User: The target is the DUF3304 domain-containing protein from Nissabacter sp. SGAir0207.

Target sequence: MSGIAVTTGLCLMACTLVQRAAALAGYAAVIRGGDGLEDGGLFLPHGRYGHYWCEVSSGGEHYVVDITADQFGCAPVIVRPAYAPDWPRYVPGDQVLVDSHVAELLEDYAKSAAQ

Starting minibinder: NELKRILEKVIHIFRNFLFGGDDEVSEEELEDFREKIYDLMFKAYLLNTGLTNGDDTDDDDEKEEILDKIADDIDPLLDLFLFVKRRRRRRRRR

A model of the two together, with the target as the first chain:
Amino acid sequence: MSGIAVTTGLCLMACTLVQRAAALAGYAAVIRGGDGLEDGGLFLPHGRYGHYWCEVSSGGEHYVVDITADQFGCAPVIVRPAYAPDWPRYVPGDQVLVDSHVAELLEDYAKSAAQ
Amino acid sequence: NELKRILEKVIHIFRNFLFGGDDEVSEEELEDFREKIYDLMFKAYLLNTGLTNGDDTDDDDEKEEILDKIADDIDPLLDLFLFVKRRRRRRRRR
Repeated sequence: MSGIAVTTGLCLMACTLVQRAAALAGYAAVIRGGDGLEDGGLFLPHGRYGHYWCEVSSGGEHYVVDITADQFGCAPVIVRPAYAPDWPRYVPGDQVLVDSHVAELLEDYAKSAAQ
Repeated sequence: NELKRILEKVIHIFRNFLFGGDDEVSEEELEDFREKIYDLMFKAYLLNTGLTNGDDTDDDDEKEEILDKIADDIDPLLDLFLFVKRRRRRRRRR
């Protein structure tokens, strides 16, 4: 379980930065994620992984944006149409759970910044 | 397609800052990162709103307000980047 927490922290932090930047530019941006088990994740032909990514949208255009998938052997930078059927597959899990993990991260940051 | 191109530029810059180079970030490196993000954020905003860069006088006050907001909001974003970069140091990448 500690390995999942480490991966969650790194990719969650990275996609939060992407979401914040996109939101500043006026785009709809949502952090998605899953646990690689029964609740979404990043799926490859050889495995399923817990992961977080950002989904950025404007008008009719929707993109997955991911800068941490190289830990799974994927390209280090991924920007591609959302919900594309190609590998890796980005399968959104329970958004309430994802949002709670984002809130925990931002709370940790706020505590750190209070000094 | 133009959104995709801007996003690719932005996240390439983010990845290089977060995972490249030394964990210690000089003031010069931070200012360079800030300027690049500022420029790309403004371009992304113009694309999203349909405003043009430059000479449309009807848009000038709105553009100035947005530039001011981006400038004001970048500093908290940079602080978050530094927090993440330092936290990455304590967690090994896989």

Expert: Every structure and outcome here is a computed prediction, not a laboratory result.

User: Should I expect the binder mutations F14→L and A44→I to change binding?

Expert: Yes, much for the worse, by prediction. In the starting design, F14 on helix 1 rests against target V18 and A21, while A44 on helix 2 meets target Y27. The variant cannot be placed reliably. Losing the ring or crowding a small site could be responsible. The starting design remains the current lead.

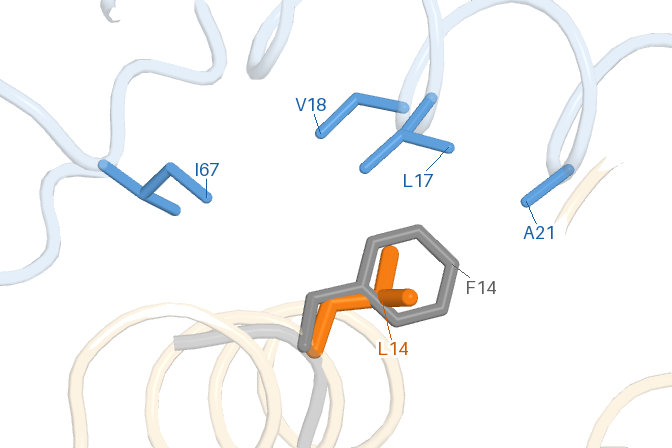
F14→L near target L17, V18 and A21, with the old side chain gray, the new one orange and target residues blue. Throughout, dashed lines are the polar contacts of just the one model drawn; a bond that most other predictions lack is treated as absent in the text.

User: Which is predicted to bind more tightly, the M41→S variant or the current lead?

Expert: The current lead, according to the prediction. M41 on helix 2 covers target A21, L24 and A25, and with serine no dependable pose emerges. A short polar side chain probably leaves that hydrophobic patch uncovered.

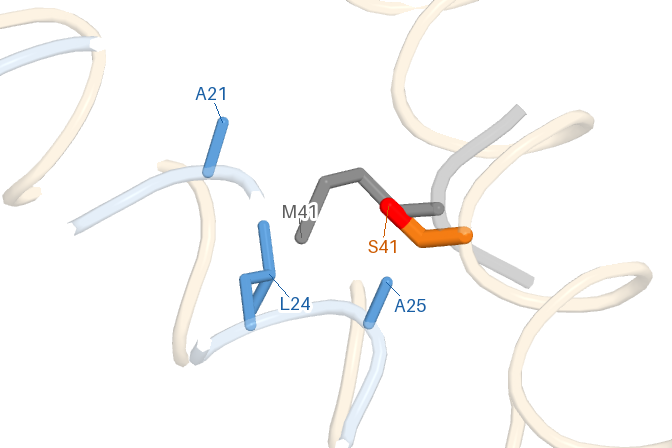
M41→S beside target A21, L24 and A25.

User: Is the variant with L3→F and K4→G expected to bind more tightly or more loosely?

Expert: More loosely, in the model. Early in helix 1, L3 touches target Y27 and Y63, and K4 lies along target Y63 and V79. The variant's placement is uncertain. Glycine removes a side chain and tends to loosen helices, though the bulkier phenylalanine may also contribute.

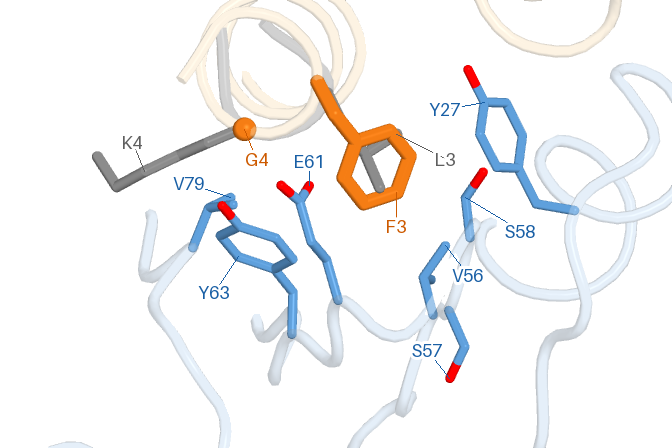
L3→F and K4→G near target Y27, Y63 and V79.

User: Would R15→Y with L80→M be expected to raise or lower binding?

Expert: Lower it, the prediction says. R15 on helix 1 forms a salt bridge with target D70 and a hydrogen bond to the target's I67 backbone. Tyrosine instead hydrogen-bonds to D70 and leans on target I67, P76 and V77. On helix 3, methionine keeps L80's contact with target Y109 but trades L17 for M13. Binder L7 and I11 also lose target V79. Neither mutation can be blamed individually.

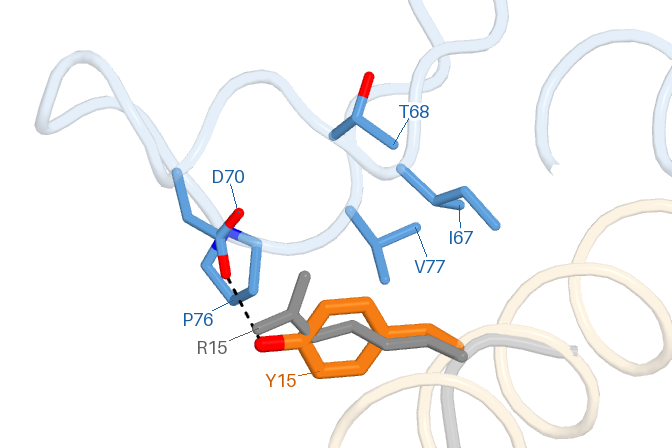
R15→Y among target I67, D70, P76 and V77.

User: Is modelled binding worse or better with K4→E and L80→R?

Expert: Predicted binding is far worse, with no convincing pose. Glutamate reverses the charge beside target Y63 and V79, and arginine brings charge to where leucine met target L17 and Y109. That hydrophobic site plausibly resists it, but the effects cannot be separated.

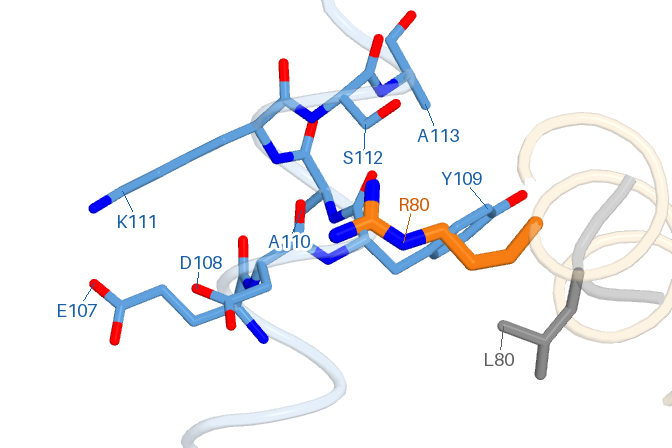
L80→R near target D108, Y109 and S112, with the variant laid onto the earlier pose.

User: How would you describe the impact of L7→E?

Expert: Strongly negative, as modelled. L7 on helix 1 nestles among V56, Y63, V65 and V79 on the target's strands. With glutamate the binder finds no clear position, probably because burying a carboxylate among those side chains is costly.

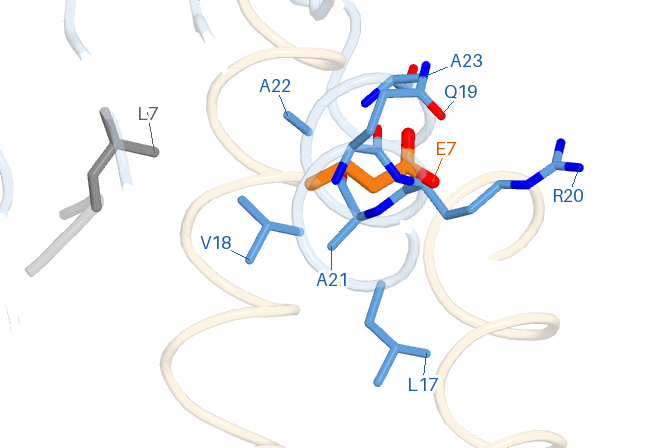
L7→E, laid onto the earlier pose, with target L17, V18 and A21.

User: Should I expect R15→E with L80→I to leave binding intact?

Expert: No, expect a large drop. The complex is unresolved, but glutamate would face target D70 with a like charge where arginine made a salt bridge. The branched isoleucine might also fit target L17 and Y109 less well than leucine.

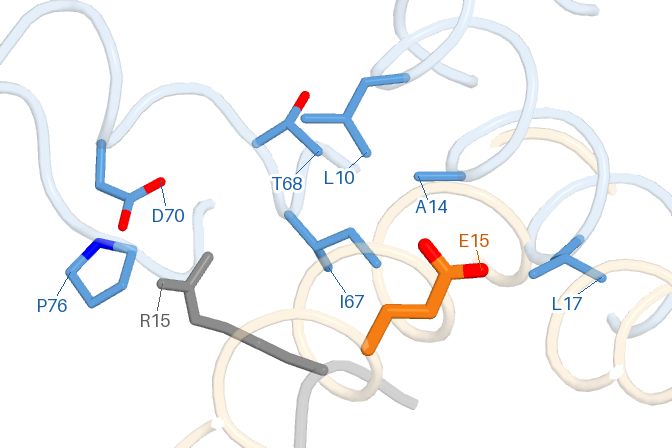
R15→E near target I67, D70 and P76, superimposed on the earlier pose.

User: Which is expected to bind more tightly, the current lead or a variant with E8→I and R15→L?

Expert: The current lead, by a wide predicted margin. E8 on helix 1 touches target V79, and leucine cannot reproduce R15's polar bonds to target D70 and I67. With no trustworthy pose, the cause stays open, but added hydrophobicity does not suffice here.

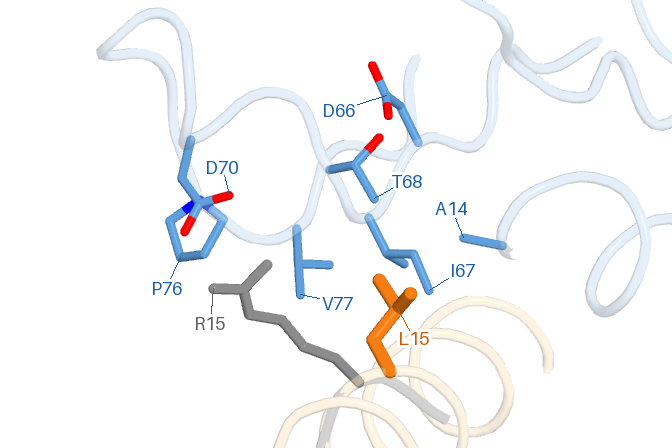
R15→L near target I67, D70 and P76, overlaid on the earlier pose.

User: Is the variant with L3→K and H12→R predicted to bind more tightly or more loosely?

Expert: More tightly, in the prediction. Where L3 lay against target Y27 and Y63, K3 hydrogen-bonds to target S58 and, through backbone, to Y27. H12 on helix 1 had no consistent partner, whereas R12 reaches target V77. These long polar side chains may suit the interface's rim, although binder I11 loses some packing. Both mutations carry forward in the new current lead.

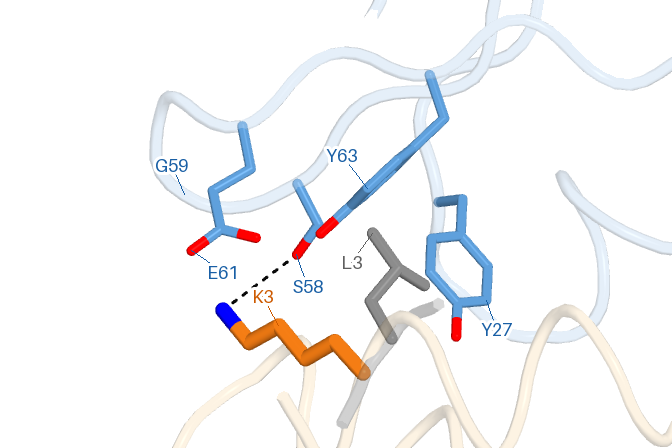
L3→K beside target Y27, S58 and Y63.

User: Is L7→H with R88→A predicted to raise or lower binding?

Expert: Lower it sharply, by prediction, and no reliable pose appears. L7 now sits among target Y27, V56, V65 and V79, and R88 on helix 3 touches target L10. Histidine's polarity may be unwelcome, as glutamate's seemed to be, though alanine also shortens the reach toward L10.

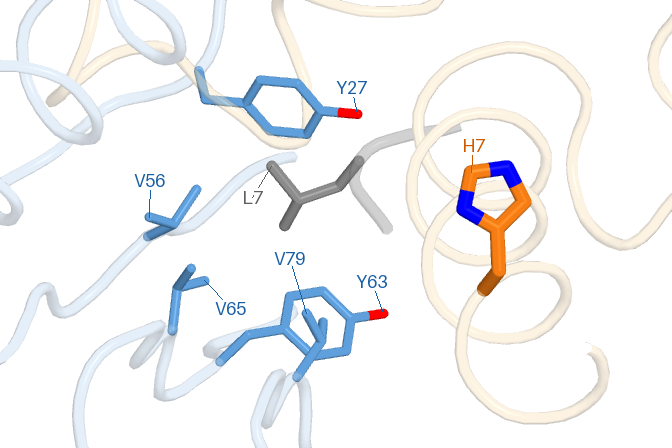
L7→H among target Y27, V56, V65 and V79, placed on the earlier pose.

User: Is predicted binding worse or better with R12→M and L80→H?

Expert: Far worse, as computed. Methionine keeps the contact with target V77, while histidine retains target Y109 but exchanges L17 for M13. The binder shifts, and its K3 loses the bonds to target Y27 and S58. Losing leucine's fit against L17 is a possible, unproven cause.

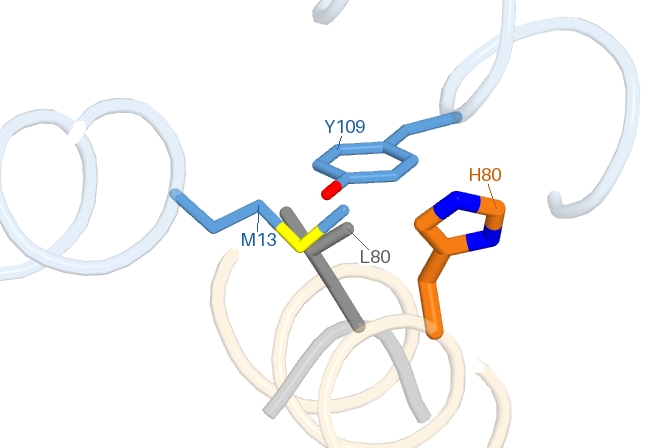
L80→H near target M13 and Y109, with the old binder laid onto the new pose.

User: What is the impact of I11→K with R93→T?

Expert: Very negative, by prediction, leaving the pose undetermined. I11 on helix 1 packs against target V18 and V65, while R93, at the end of helix 3, has no stable target contact. Lysine's charge between those valines is therefore the likelier culprit.

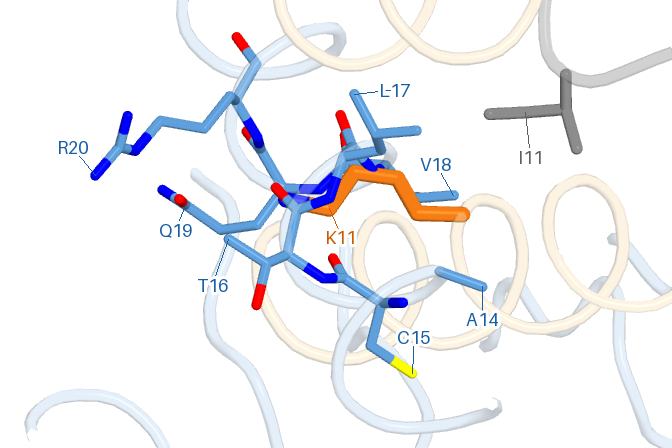
I11→K near target L17, V18 and Q19, set onto the earlier pose.

User: Should I expect F83→W to change binding?

Expert: Yes, for the better, in the model. F83 on helix 3 touches target Y109 and S112. Tryptophan keeps both, extends to target L105 and D108, and hydrogen-bonds to S112. Its broader ring and NH donor probably suit this partly polar helical surface. W83 joins the current lead.

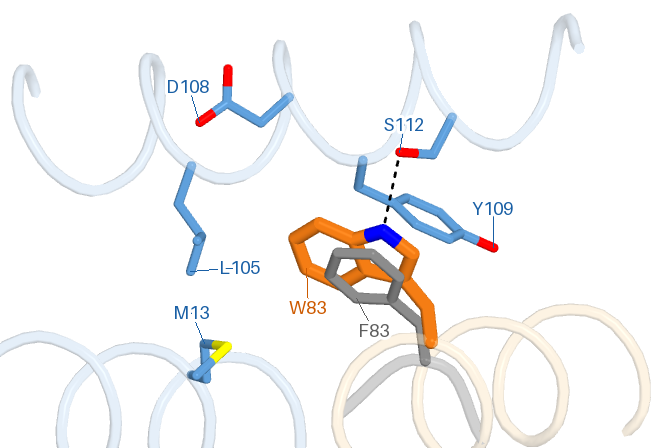
F83→W against target L105, D108, Y109 and S112.

User: Which binds more tightly in the model, the variant with F14→I and Y45→P or the current lead?

Expert: The prediction favors the current lead. Position 14 moves from target A21 to L17. Y45 on helix 2 covers target A25 and G26 and shares a backbone hydrogen bond with A25, and proline keeps none of this. Its missing backbone NH could explain the lost bond, but either mutation may weaken the interface.

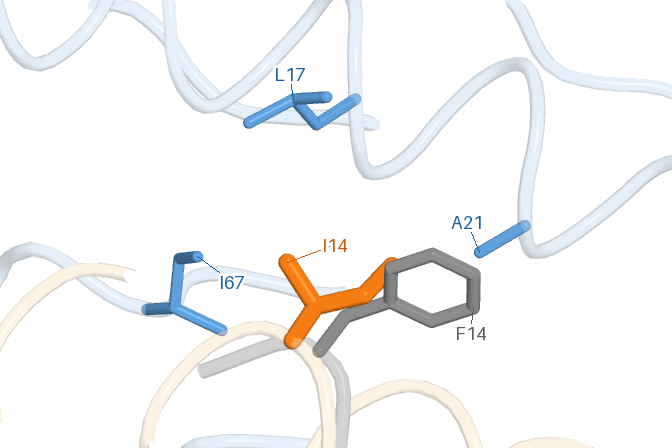
F14→I near target L17, A21 and I67.

User: Is the variant with F19→Y and I74→D expected to bind more tightly or more loosely?

Expert: More loosely, as modelled. At position 19 on helix 1, tyrosine keeps phenylalanine's contact with target L10 but loses T68. I74 on helix 3 only grazes target L24, and aspartate makes no lasting contact. Both add polarity, but these small contact changes do not clearly explain the decline.

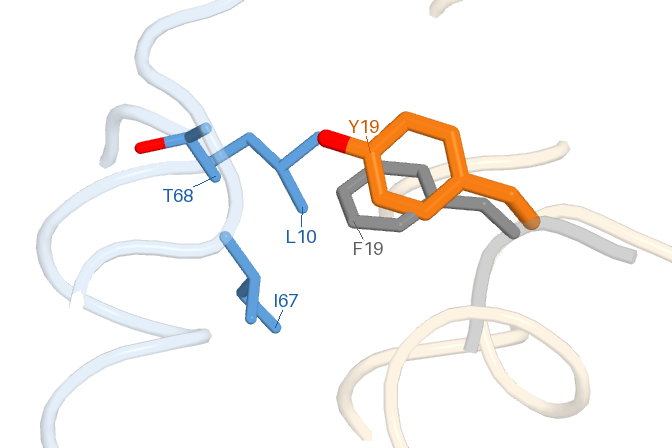
F19→Y beside target L10, I67 and T68.

User: Would I6→F be expected to raise or lower binding?

Expert: Lower it, the model suggests. I6 on helix 1 just brushes target Y27. Phenylalanine reaches target A25, but binder K3 loses packing on target S58, and binder L7 loses target V56 and a backbone hydrogen bond with Y27. The ring seems to gain its contact by displacing its neighbors.

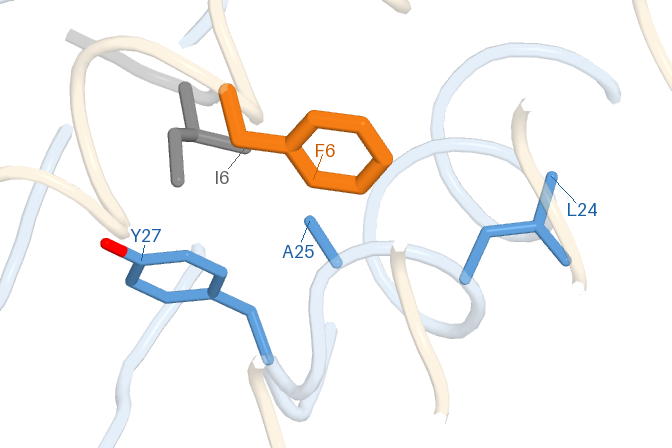
I6→F near target L24, A25 and Y27.

User: Is computed binding worse or better with R15→Y and Y45→R?

Expert: Better, by prediction. Y15 gives up arginine's salt bridge with target D70 and its bonds to the target backbone, but stays against target I67, P76 and V77. R45 still covers target A25 and G26, adds packing on L24, and replaces the backbone bond to A25 with one to L24's backbone. R15→Y fared worse alongside L80→M, so its partner or the intervening mutations may matter. Both mutations are kept, without individual credit.

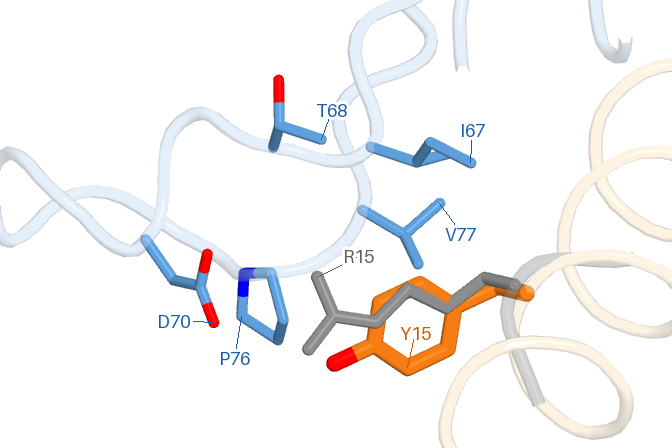
R15→Y among target I67, D70, P76 and V77.

User: Which design is best overall?

Expert: The one carrying L3→K, H12→R, R15→Y, Y45→R and F83→W. It has a confidently modelled interface and is predicted to bind far better than the start.

Final sequence: NEKKRILEKVIRIFYNFLFGGDDEVSEEELEDFREKIYDLMFKARLLNTGLTNGDDTDDDDEKEEILDKIADDIDPLLDLFLWVKRRRRRRRRR

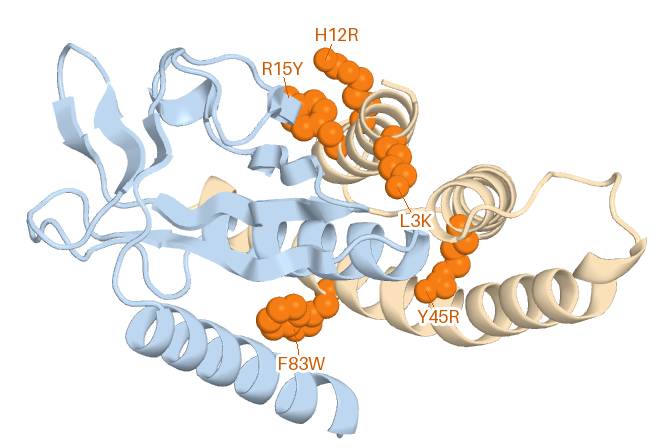
The whole final complex, with the target pale blue, the binder pale orange and side chains that differ from the start as orange spheres.

User: What does this target want from a binder?

Expert: The predictions favor hydrophobic side chains at the center: binder L7 on target V56, Y63 and V79, I11 on target V18 and V65, and M41 on target A21, L24 and A25. Binder F14, F19 and L80 also look worth keeping, though they were only replaced in pairs. Position 83 prefers tryptophan against target Y109 and S112.

Around the edges, they favor long polar side chains: binder K3 by target S58, R12 by V77 and R45 by L24. Position 15 accommodates arginine or tyrosine against the target's loop at I67 and P76. These preferences also rest on paired mutations.

The clearest things to avoid are negative charge at binder position 7, a small polar residue at 41 and a bulky ring at 6. More tentatively, the predictions disfavor charge at 11 or 80, glutamate or leucine at 15, glycine at 4 and proline at 45.